# A nanobody against a cyclic nucleotide-binding domain-containing protein

The binder covers a largely helical surface of a cyclic nucleotide-binding domain-containing protein from Bacteria candidate phyla. Valine, leucine and methionine side chains make much of this surface nonpolar, while serines, charged helix residues and an acidic loop offer polar partners.

Target sequence: MLRRRINNKNKMIQILKNIPFFSTLSDQDLQVIAEKVTMEYYPASYTLFNEGDPGDIMYIIKTGSAEVVRNNAIVATLGAGDFFGEMALVSDEPRNATLKITAEMEVLTLKKEDFRHLLETNANIASMVSYEVVKRVNEND

Starting nanobody (VHH): DVQLVESGGGLVQPGGSLRLSCAASESITDDTSWAWYRQGPGEQRELVAVILLFGTTNYADSVKGRFTISRDNAKNMVYLLMSNLRPEDTAVYYCNRLLGGPWGQGTQVTVSS

The predicted pose of the binder on its target:
């Protein structure tokens, strides 16, 4: 039992480390984030959100696939290990694309409200997130 | 529907300093993230400074150590203090919420020897 619980924590920490937004955080900081993550399931053909919707959840795809649609055109496809909506954790802007699930999806979710609390109370998380924000916004330069 | 008015730009010699101001029509609170962007001639707009919700700041490498972002929630203002200015800092500077729009007209900064 104890080993199984420890292994589940380690698996979540490993998933979070693969997300660039969290990749430089310590295991201790990642554990705090992991305690706020929940699992959700969505069937194929489900529209997770539409362009213009309020965005307040980050998603990390465990299994399944989705299409990113903007202005009625597919601009990307996402699969296992991909993530989307990470900037929703630090901004109030609406979704800039529609996400359509194309194969049954298991997805990890992190709510903005929970993450805001972490930013308020953990200076290391806030510092690393601020660094990644600058990098990500300018990534195409 | 947010209205943004940037000011404080001008012509300055290399090594000089300017303080840019941003007046926003919506409330600036600890609960919002703000940024300064710039766009040089023929370039894409880039983020140069961010202040996250609850006050943590960071900067593009090109301006780190020379620029300081701050905000005054009571005055509904965001600031960019620019020091040791270089010709490559020449640009129109814009403020906005992080990843926000629409944009104000910006304020021109010209650094010329």
């Amino acid at each position: 039992m104890l080993r199984r619980r420890i292994n589940n924590k380690n698996k979540m920490i490993q998933i979070l480390k693969n997300i660039p937004f969290f990749s430089t955080l310590s295991d201790q900081d990642l554990q705090v984030i992991a305690e706020k993550v929940t699992m959700e399931y969505y069937p194929a053909s489900y529209t997770l959100f539409n362009e213009g919707d309020p965005g307040d959840i980050m998603y990390i795809i465990k299994t399944g696939s989705a299409e990113v649609v903007r202005n009625n055109a597919i601009v990307a496809t996402l699969g296992a290990g991909d993530f989307f909506g990470e900037m929703a954790l630090v901004s109030d802007e609406p979704r800039n694309a529609t996400l359509k699930i194309t194969a049954e999806m298991e997805v990890l979710t992190l709510k903005k409200e929970d993450f805001r609390h972490l930013l308020e109370t953990n200076a290391n998380i806030a510092s690393m997130v601020s660094y990644e924000v600058v990098k990500r916004v300018n990534e195409n330069d | 529907d947010v209205q943004l008015v940037e000011s404080g730009g001008g012509l300055v010699q290399p090594g000089g300093s300017l303080r840019l101001s941003c007046a926003a029509s919506e409330s600036i609170t600890d609960d919002t993230s703000w940024a300064w962007y710039r766009q040089g001639p023929g370039e894409q707009r880039e983020l140069v400074a961010v202040i996250l919700l609850f006050g943590t700041t960071n900067y593009a490498d090109s301006v780190k150590g020379r620029f300081t972002i701050s905000r005054d929630n009571a005055k509904n203002m965001v600031y960019l203090l620019m020091s040791n200015l270089r010709p490559e800092d020449t640009a129109v500077y814009y403020c906005n919420r992080l990843l926000g729009g629409p944009w104000g007209q910006g304020t021109q900064v010209t650094v010329s020897s």

Numbering is sequential along each chain and follows no antibody convention. Every structure and binding outcome described here is computed rather than measured. Mutated residues always belong to the binder, and their contact partners to the target.

## CDR1 and the loops beside it

The first mutant changes Ser33 to Thr and Leu99 to Ser. Ser33 hydrogen-bonds to the backbone of target Val90, and Leu99, in CDR3, rests against Met87. With these mutations, the binder is predicted to bind far worse. No reliable pose emerges; a disturbed hydrogen bond at position 33 is one possible cause.

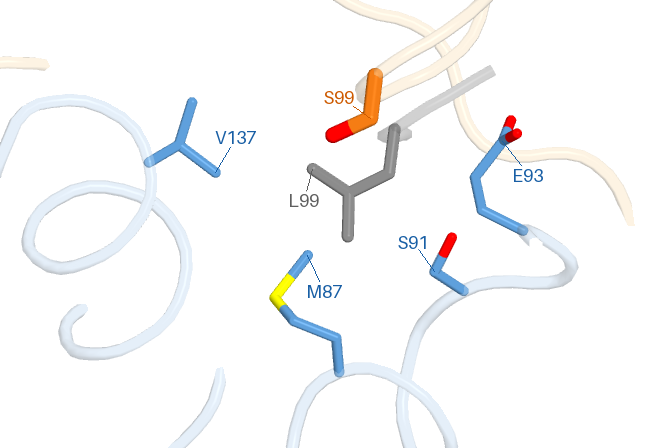
Leu99 to Ser beside target Met87, Ser91, Glu93 and Val137, with the old side chain gray, the new one orange and target residues blue. Dashes in these pictures mark polar contacts in a single prediction; some don't hold up in repeat predictions, and the text doesn't count them.

Asp30 to Arg is paired with Thr56 to Ala. Asp30 has no steady partner, while Thr56 lies against Ala126. According to the prediction, this mutant binds far worse than the starting design. Its placement is uncertain, and the sparse original contacts do not explain the loss.

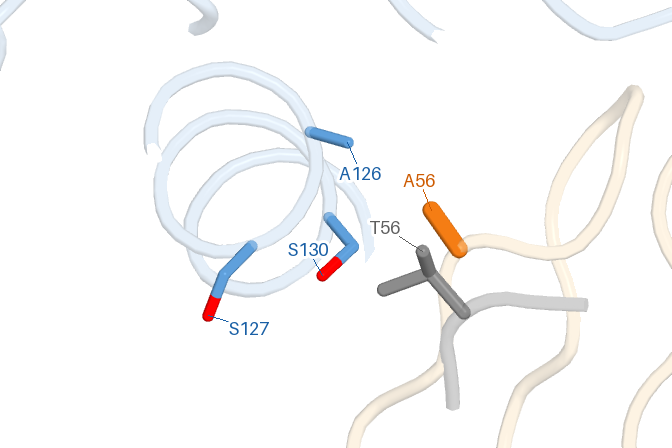
Thr56 to Ala near target Ala126, Ser127 and Ser130.

## CDR2 on the target helices

Val50 to Ile, Leu52 to Thr, Leu53 to Trp and Thr56 to Val come together. Val50 contacts Val134; Leu52, Val129 and Ser130; Leu53, Val90, Arg116 and Leu119; and Thr56, Ala126. If tested, this mutant is expected to fall far behind the starting design.

Ile50 adds Ser130 and Val133, while Trp53 adds Lys112 and a hydrogen bond to the Leu89 backbone. However, Thr52 and Val56 only graze the target, and binder Phe54 exchanges Arg116 for Ala126. The bulkier residues may unseat the loop, and threonine may replace leucine poorly on a nonpolar surface.

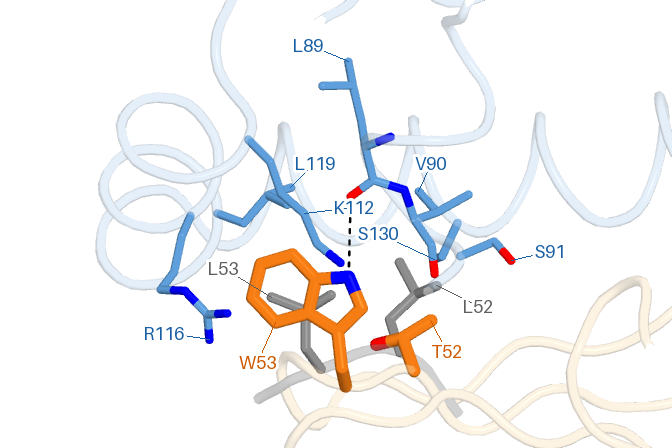
Leu53 to Trp and Leu52 to Thr among target Leu89, Val90, Lys112, Arg116, Leu119 and Ser130.

The next mutant combines Phe54 to Gly, Thr56 to Ala, Gly100 to Arg and Gly101 to Thr. Phe54 covers Arg116, Leu119 and Glu120, Thr56 meets Ala126, and both original glycines brush Glu93. The computed effect is favorable for binding, and all four mutations are carried forward.

Gly54 retains little contact, Ala56 keeps Ala126, and Thr101 has no steady partner. Arg100 lies against Asp92, while binder Leu52 gains Val133 and Leu53 gains Lys112. A positive charge beside the acidic loop may help, although no mutation is isolated.

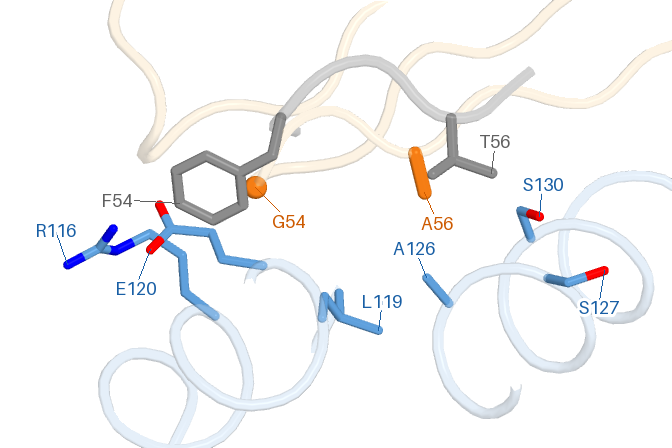
Phe54 to Gly and Thr56 to Ala near target Arg116, Leu119, Glu120 and Ala126.

## Charged contacts and their neighbors

Asp31 to Thr and Arg97 to His alter residues that form salt bridges with Arg116 and Asp92, respectively. Given both, the binder is expected to bind far worse than the best design so far. It cannot be placed reliably, perhaps because neither threonine nor a mostly neutral histidine complements those charges.

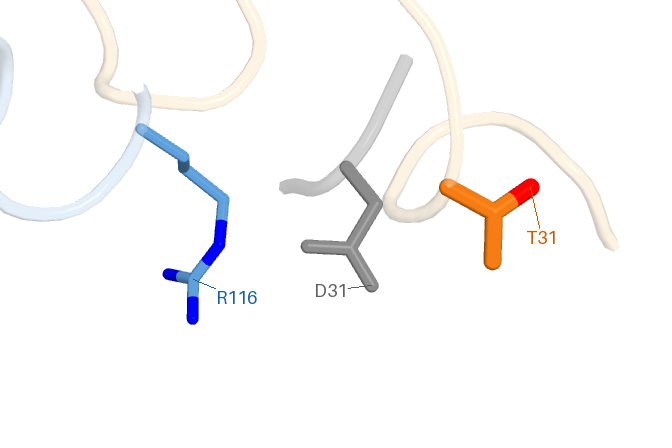
Asp31 to Thr beside target Arg116, with the mutant laid onto the earlier design's pose.

Ala56 to Arg and Arg97 to Ser change the partners of Ala126 and Asp92. The prediction has this mutant binding far worse than the best design so far, without a dependable pose. Serine cannot supply the salt bridge, and a long arginine may fit poorly against Ala126.

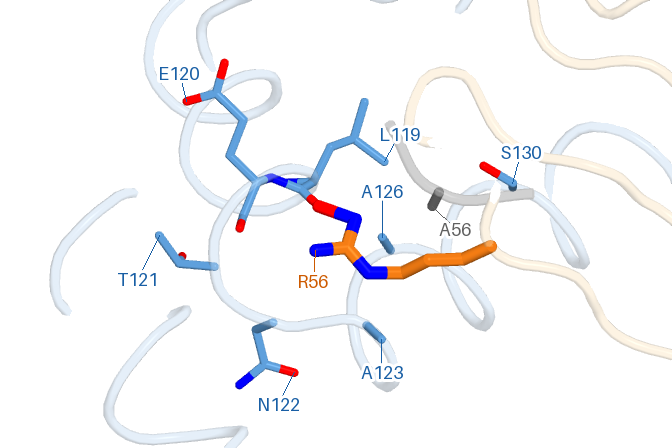
Ala56 to Arg near target Leu119, Glu120, Ala123, Ala126 and Ser130.

Another mutant carries Asp30 to Glu, Tyr59 to Thr, Arg97 to Gly and Leu98 to Asn. Asp30 sits near the like-charged Glu120, Tyr59 grazes Val134, Arg97 pairs with Asp92, and Leu98 contacts Val90, Ser91 and Val133. In a test, it is predicted to trail the best design so far by a wide margin. Its pose is unresolved, plausibly because the salt bridge goes and a polar amide faces two valines.

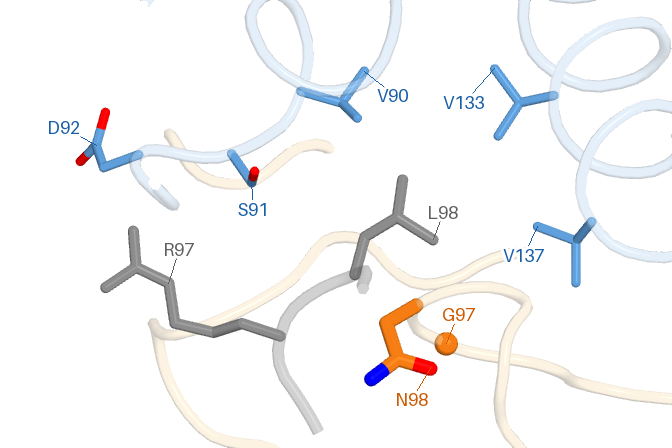
Leu98 to Asn and Arg97 to Gly near target Val90, Ser91, Asp92 and Val133.

Thr57 to Gln, Asn58 to Ile, Arg97 to Tyr and Leu99 to Glu span CDR2 and CDR3. Thr57 brushes Ser130, Asn58 hydrogen-bonds to it, Arg97 pairs with Asp92, and Leu99 contacts Glu93 and Val137. The modelled effect on binding is strongly unfavorable, and new contacts cannot be assigned. Losing both polar links and placing a carboxylate near Glu93 could each contribute.

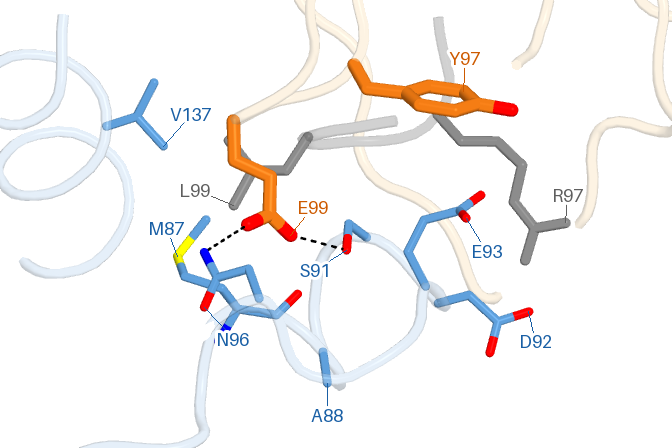
Leu99 to Glu and Arg97 to Tyr near target Met87, Asp92, Glu93 and Val137.

Asp31 to Glu lengthens the salt-bridge partner of Arg116, and Arg100 to Gly removes a side chain lying against Asp92. So altered, the binder is predicted to bind about as well as the best design so far, and neither mutation is kept. Glu31 touches Arg116 without a salt bridge, Gly100 has no steady contact, and binder Arg97 loses its packing against Asp92. These particular interactions therefore appear dispensable.

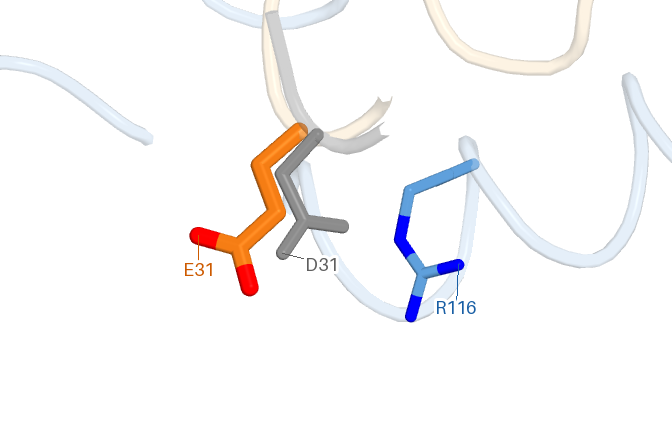
Asp31 to Glu beside target Arg116.

Asp30 to Phe and Tyr59 to Leu replace an acid near Glu120 and a residue in light contact with Val134. By prediction, this mutant binds far worse than the best design so far and has no clear pose. Those marginal contacts offer no explanation; an effect on loop shape is possible.

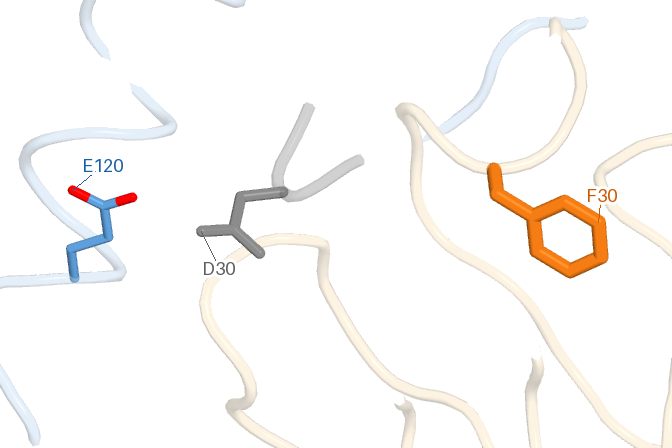
Asp30 to Phe near target Glu120, superimposed on the earlier design's pose.

## Around target Val90

Asp31 to Glu, Ala56 to Phe, Arg97 to His and Leu98 to Ser are combined. The first three original residues meet Arg116, Ala126 and Asp92, respectively, and Leu98 contacts Val90, Ser91 and Val133. If tested, the mutant is expected to finish far behind the best design so far. No convincing complex results, possibly reflecting lost charge at 97, lost nonpolar surface at 98 or crowding at 56.

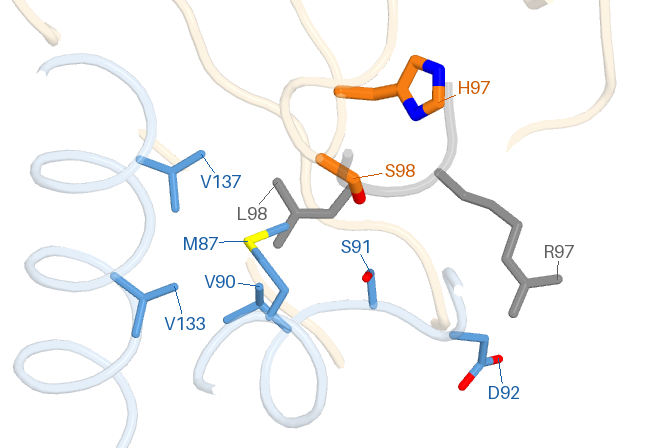
Leu98 to Ser and Arg97 to His near target Val90, Ser91, Asp92 and Val133.

Leu53 to Val accompanies Arg97 to Ser. Leu53 sits among Val90, Lys112, Arg116 and Leu119, while Arg97 pairs with Asp92. The computed effect on binding is highly unfavorable, leaving the pose uncertain. Valine may be too short for this site, but its effect cannot be separated from loss of the salt bridge.

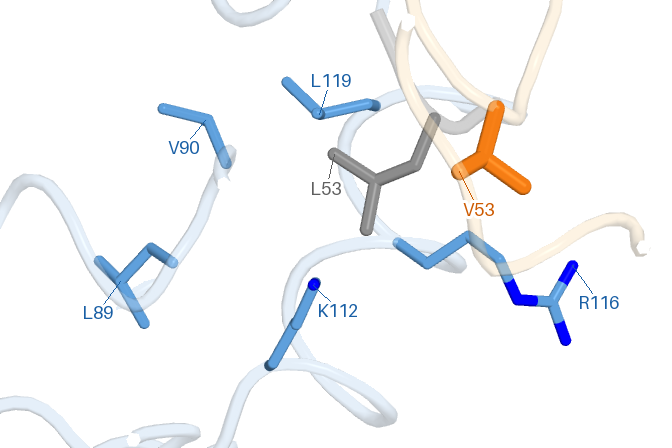
Leu53 to Val among target Val90, Lys112, Arg116 and Leu119, laid onto the earlier design's pose.

Leu53 to Tyr, at that same site, comes with Gly54 to Glu, where the glycine skims Arg116 and Glu120. With this pair, the binder is predicted to bind far worse. Its position is poorly defined; tyrosine may crowd the site, and glutamate may repel Glu120.

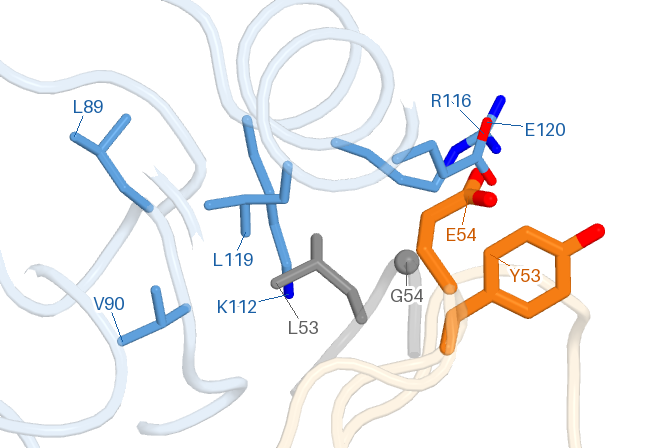
Leu53 to Tyr and Gly54 to Glu near target Val90, Arg116, Leu119 and Glu120, overlaid on the earlier design's pose.

The next mutant has Asp31 to Tyr, Ser33 to Ala, Ala56 to Leu and Leu98 to Ser. Asp31 pairs with Arg116, Ser33 bonds to the Val90 backbone, Ala56 meets Ala126, and Leu98 contacts Val90, Ser91 and Val133. The prediction indicates far weaker binding than for the best design so far, with no trustworthy pose. Removing the Ser33 hydroxyl and the nonpolar bulk of Leu98 could loosen the hold around Val90.

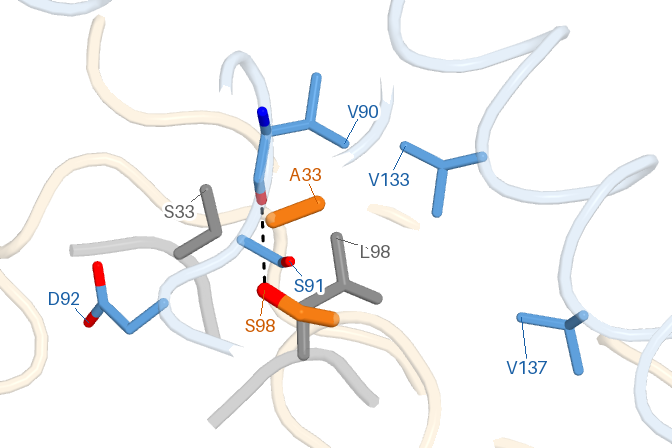
Leu98 to Ser and Ser33 to Ala near target Val90, Ser91 and Val133.

## CDR3 near target Met87 and Ser91

Thr32 to His is paired with Leu99 to Ser. Thr32 grazes Asp92, and Leu99 rests against Glu93 and Val137. If tested, this mutant is expected to come out ahead of the best design so far, and both mutations are carried forward.

His32 still only grazes Asp92, while Ser99 brushes Met87, Ser91 and Glu93. Binder Asp30 gains a backbone hydrogen bond with Arg116, and Leu98 reaches Met87. Leu53 leaves Lys112, and Arg97 and Arg100 lose their packing against Asp92. The gain may arise from loop rearrangement, since the new side chains' contacts do not explain it.

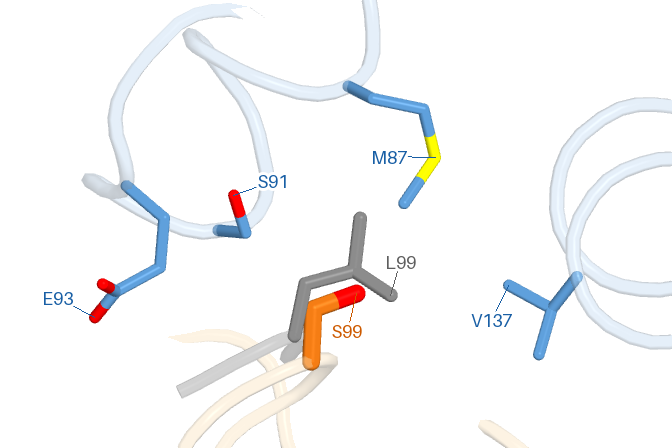
Leu99 to Ser near target Met87, Ser91, Glu93 and Val137.

Gly54 to Phe and Ser99 to Leu restore two starting residues. Gly54 lightly touches Glu120, as Ser99 does Met87, Ser91 and Glu93. The predicted effect is favorable for binding, and this mutant becomes the best design so far.

Phe54 covers Arg116, Leu119 and Glu120, Leu99 settles against Met87, Ser91 and Val137, and binder Asn58 gains Tyr131. The added nonpolar burial probably outweighs losing the Asp30 hydrogen bond and Asp31 salt bridge to Arg116, along with Leu52's contact with Val90. Gly54 and Ser99 thus need not have caused the earlier gains.

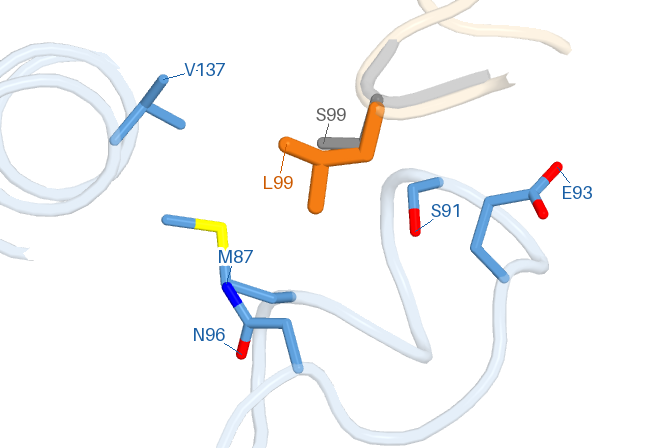
Ser99 to Leu near target Met87, Ser91, Glu93 and Val137.

Phe54 to Asp and Leu98 to Phe replace the ring over Arg116, Leu119 and Glu120 and the leucine against Ser91 and Val133. Given these mutations, the binder is predicted to bind far worse, and no reliable pose is found. Aspartate may repel Glu120, while a rigid ring may not fit at position 98.

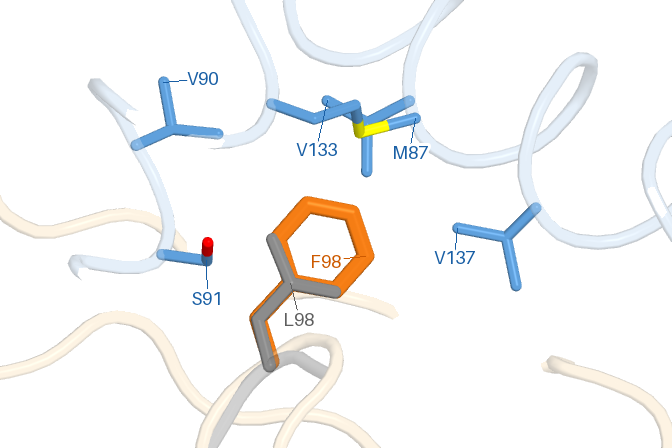
Leu98 to Phe near target Met87, Val90, Ser91 and Val133, laid onto the earlier design's pose.

## The interface as a whole

The overall best design carries Thr32 to His, Thr56 to Ala, Gly100 to Arg and Gly101 to Thr. Its interface is confidently modelled, and it is predicted to bind far better than the starting design.

Final sequence: DVQLVESGGGLVQPGGSLRLSCAASESITDDHSWAWYRQGPGEQRELVAVILLFGATNYADSVKGRFTISRDNAKNMVYLLMSNLRPEDTAVYYCNRLLRTPWGQGTQVTVSS

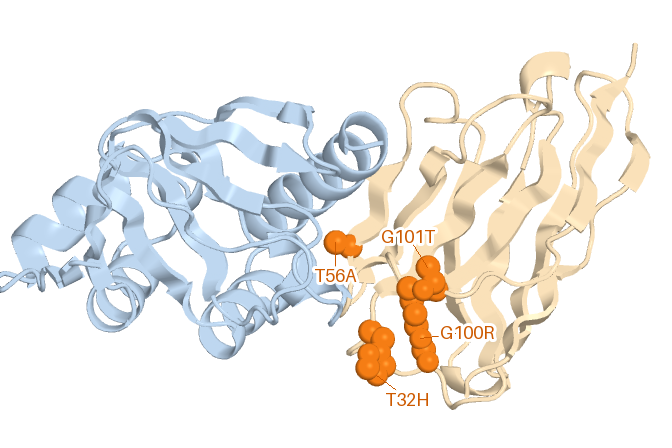
The final complex, with the target pale blue, the binder pale orange and side chains that differ from the start as orange spheres.

The predictions favor a nonpolar core of well-fitted side chains. Binder Leu47 and Val50 cover target Val134, Leu52 meets Val129, and Leu53 and Phe54 lie over Arg116 and Leu119. A small Ala56 faces Ala126, while Leu98 and Leu99 span Met87, Ser91, Val133 and Val137.

They also favor specific polar partners: Ser33 for the Val90 backbone, Asn58 for Ser130, a backbone hydrogen bond from Leu47 to Asn138, and a positive Arg97 for Asp92. Every mutant lacking Arg97 is predicted to bind far worse, although none changes it alone. Arg100, now against Glu93, and the Asp31 salt bridge appear optional.

Because mutations always come in groups, the cautions remain inferences. The predictions favor keeping Asp30 and Ser33, and avoiding acids at 54 and 99, enlarged side chains at 56, and smaller, polar or aromatic replacements for the leucines at 52, 53 and 98.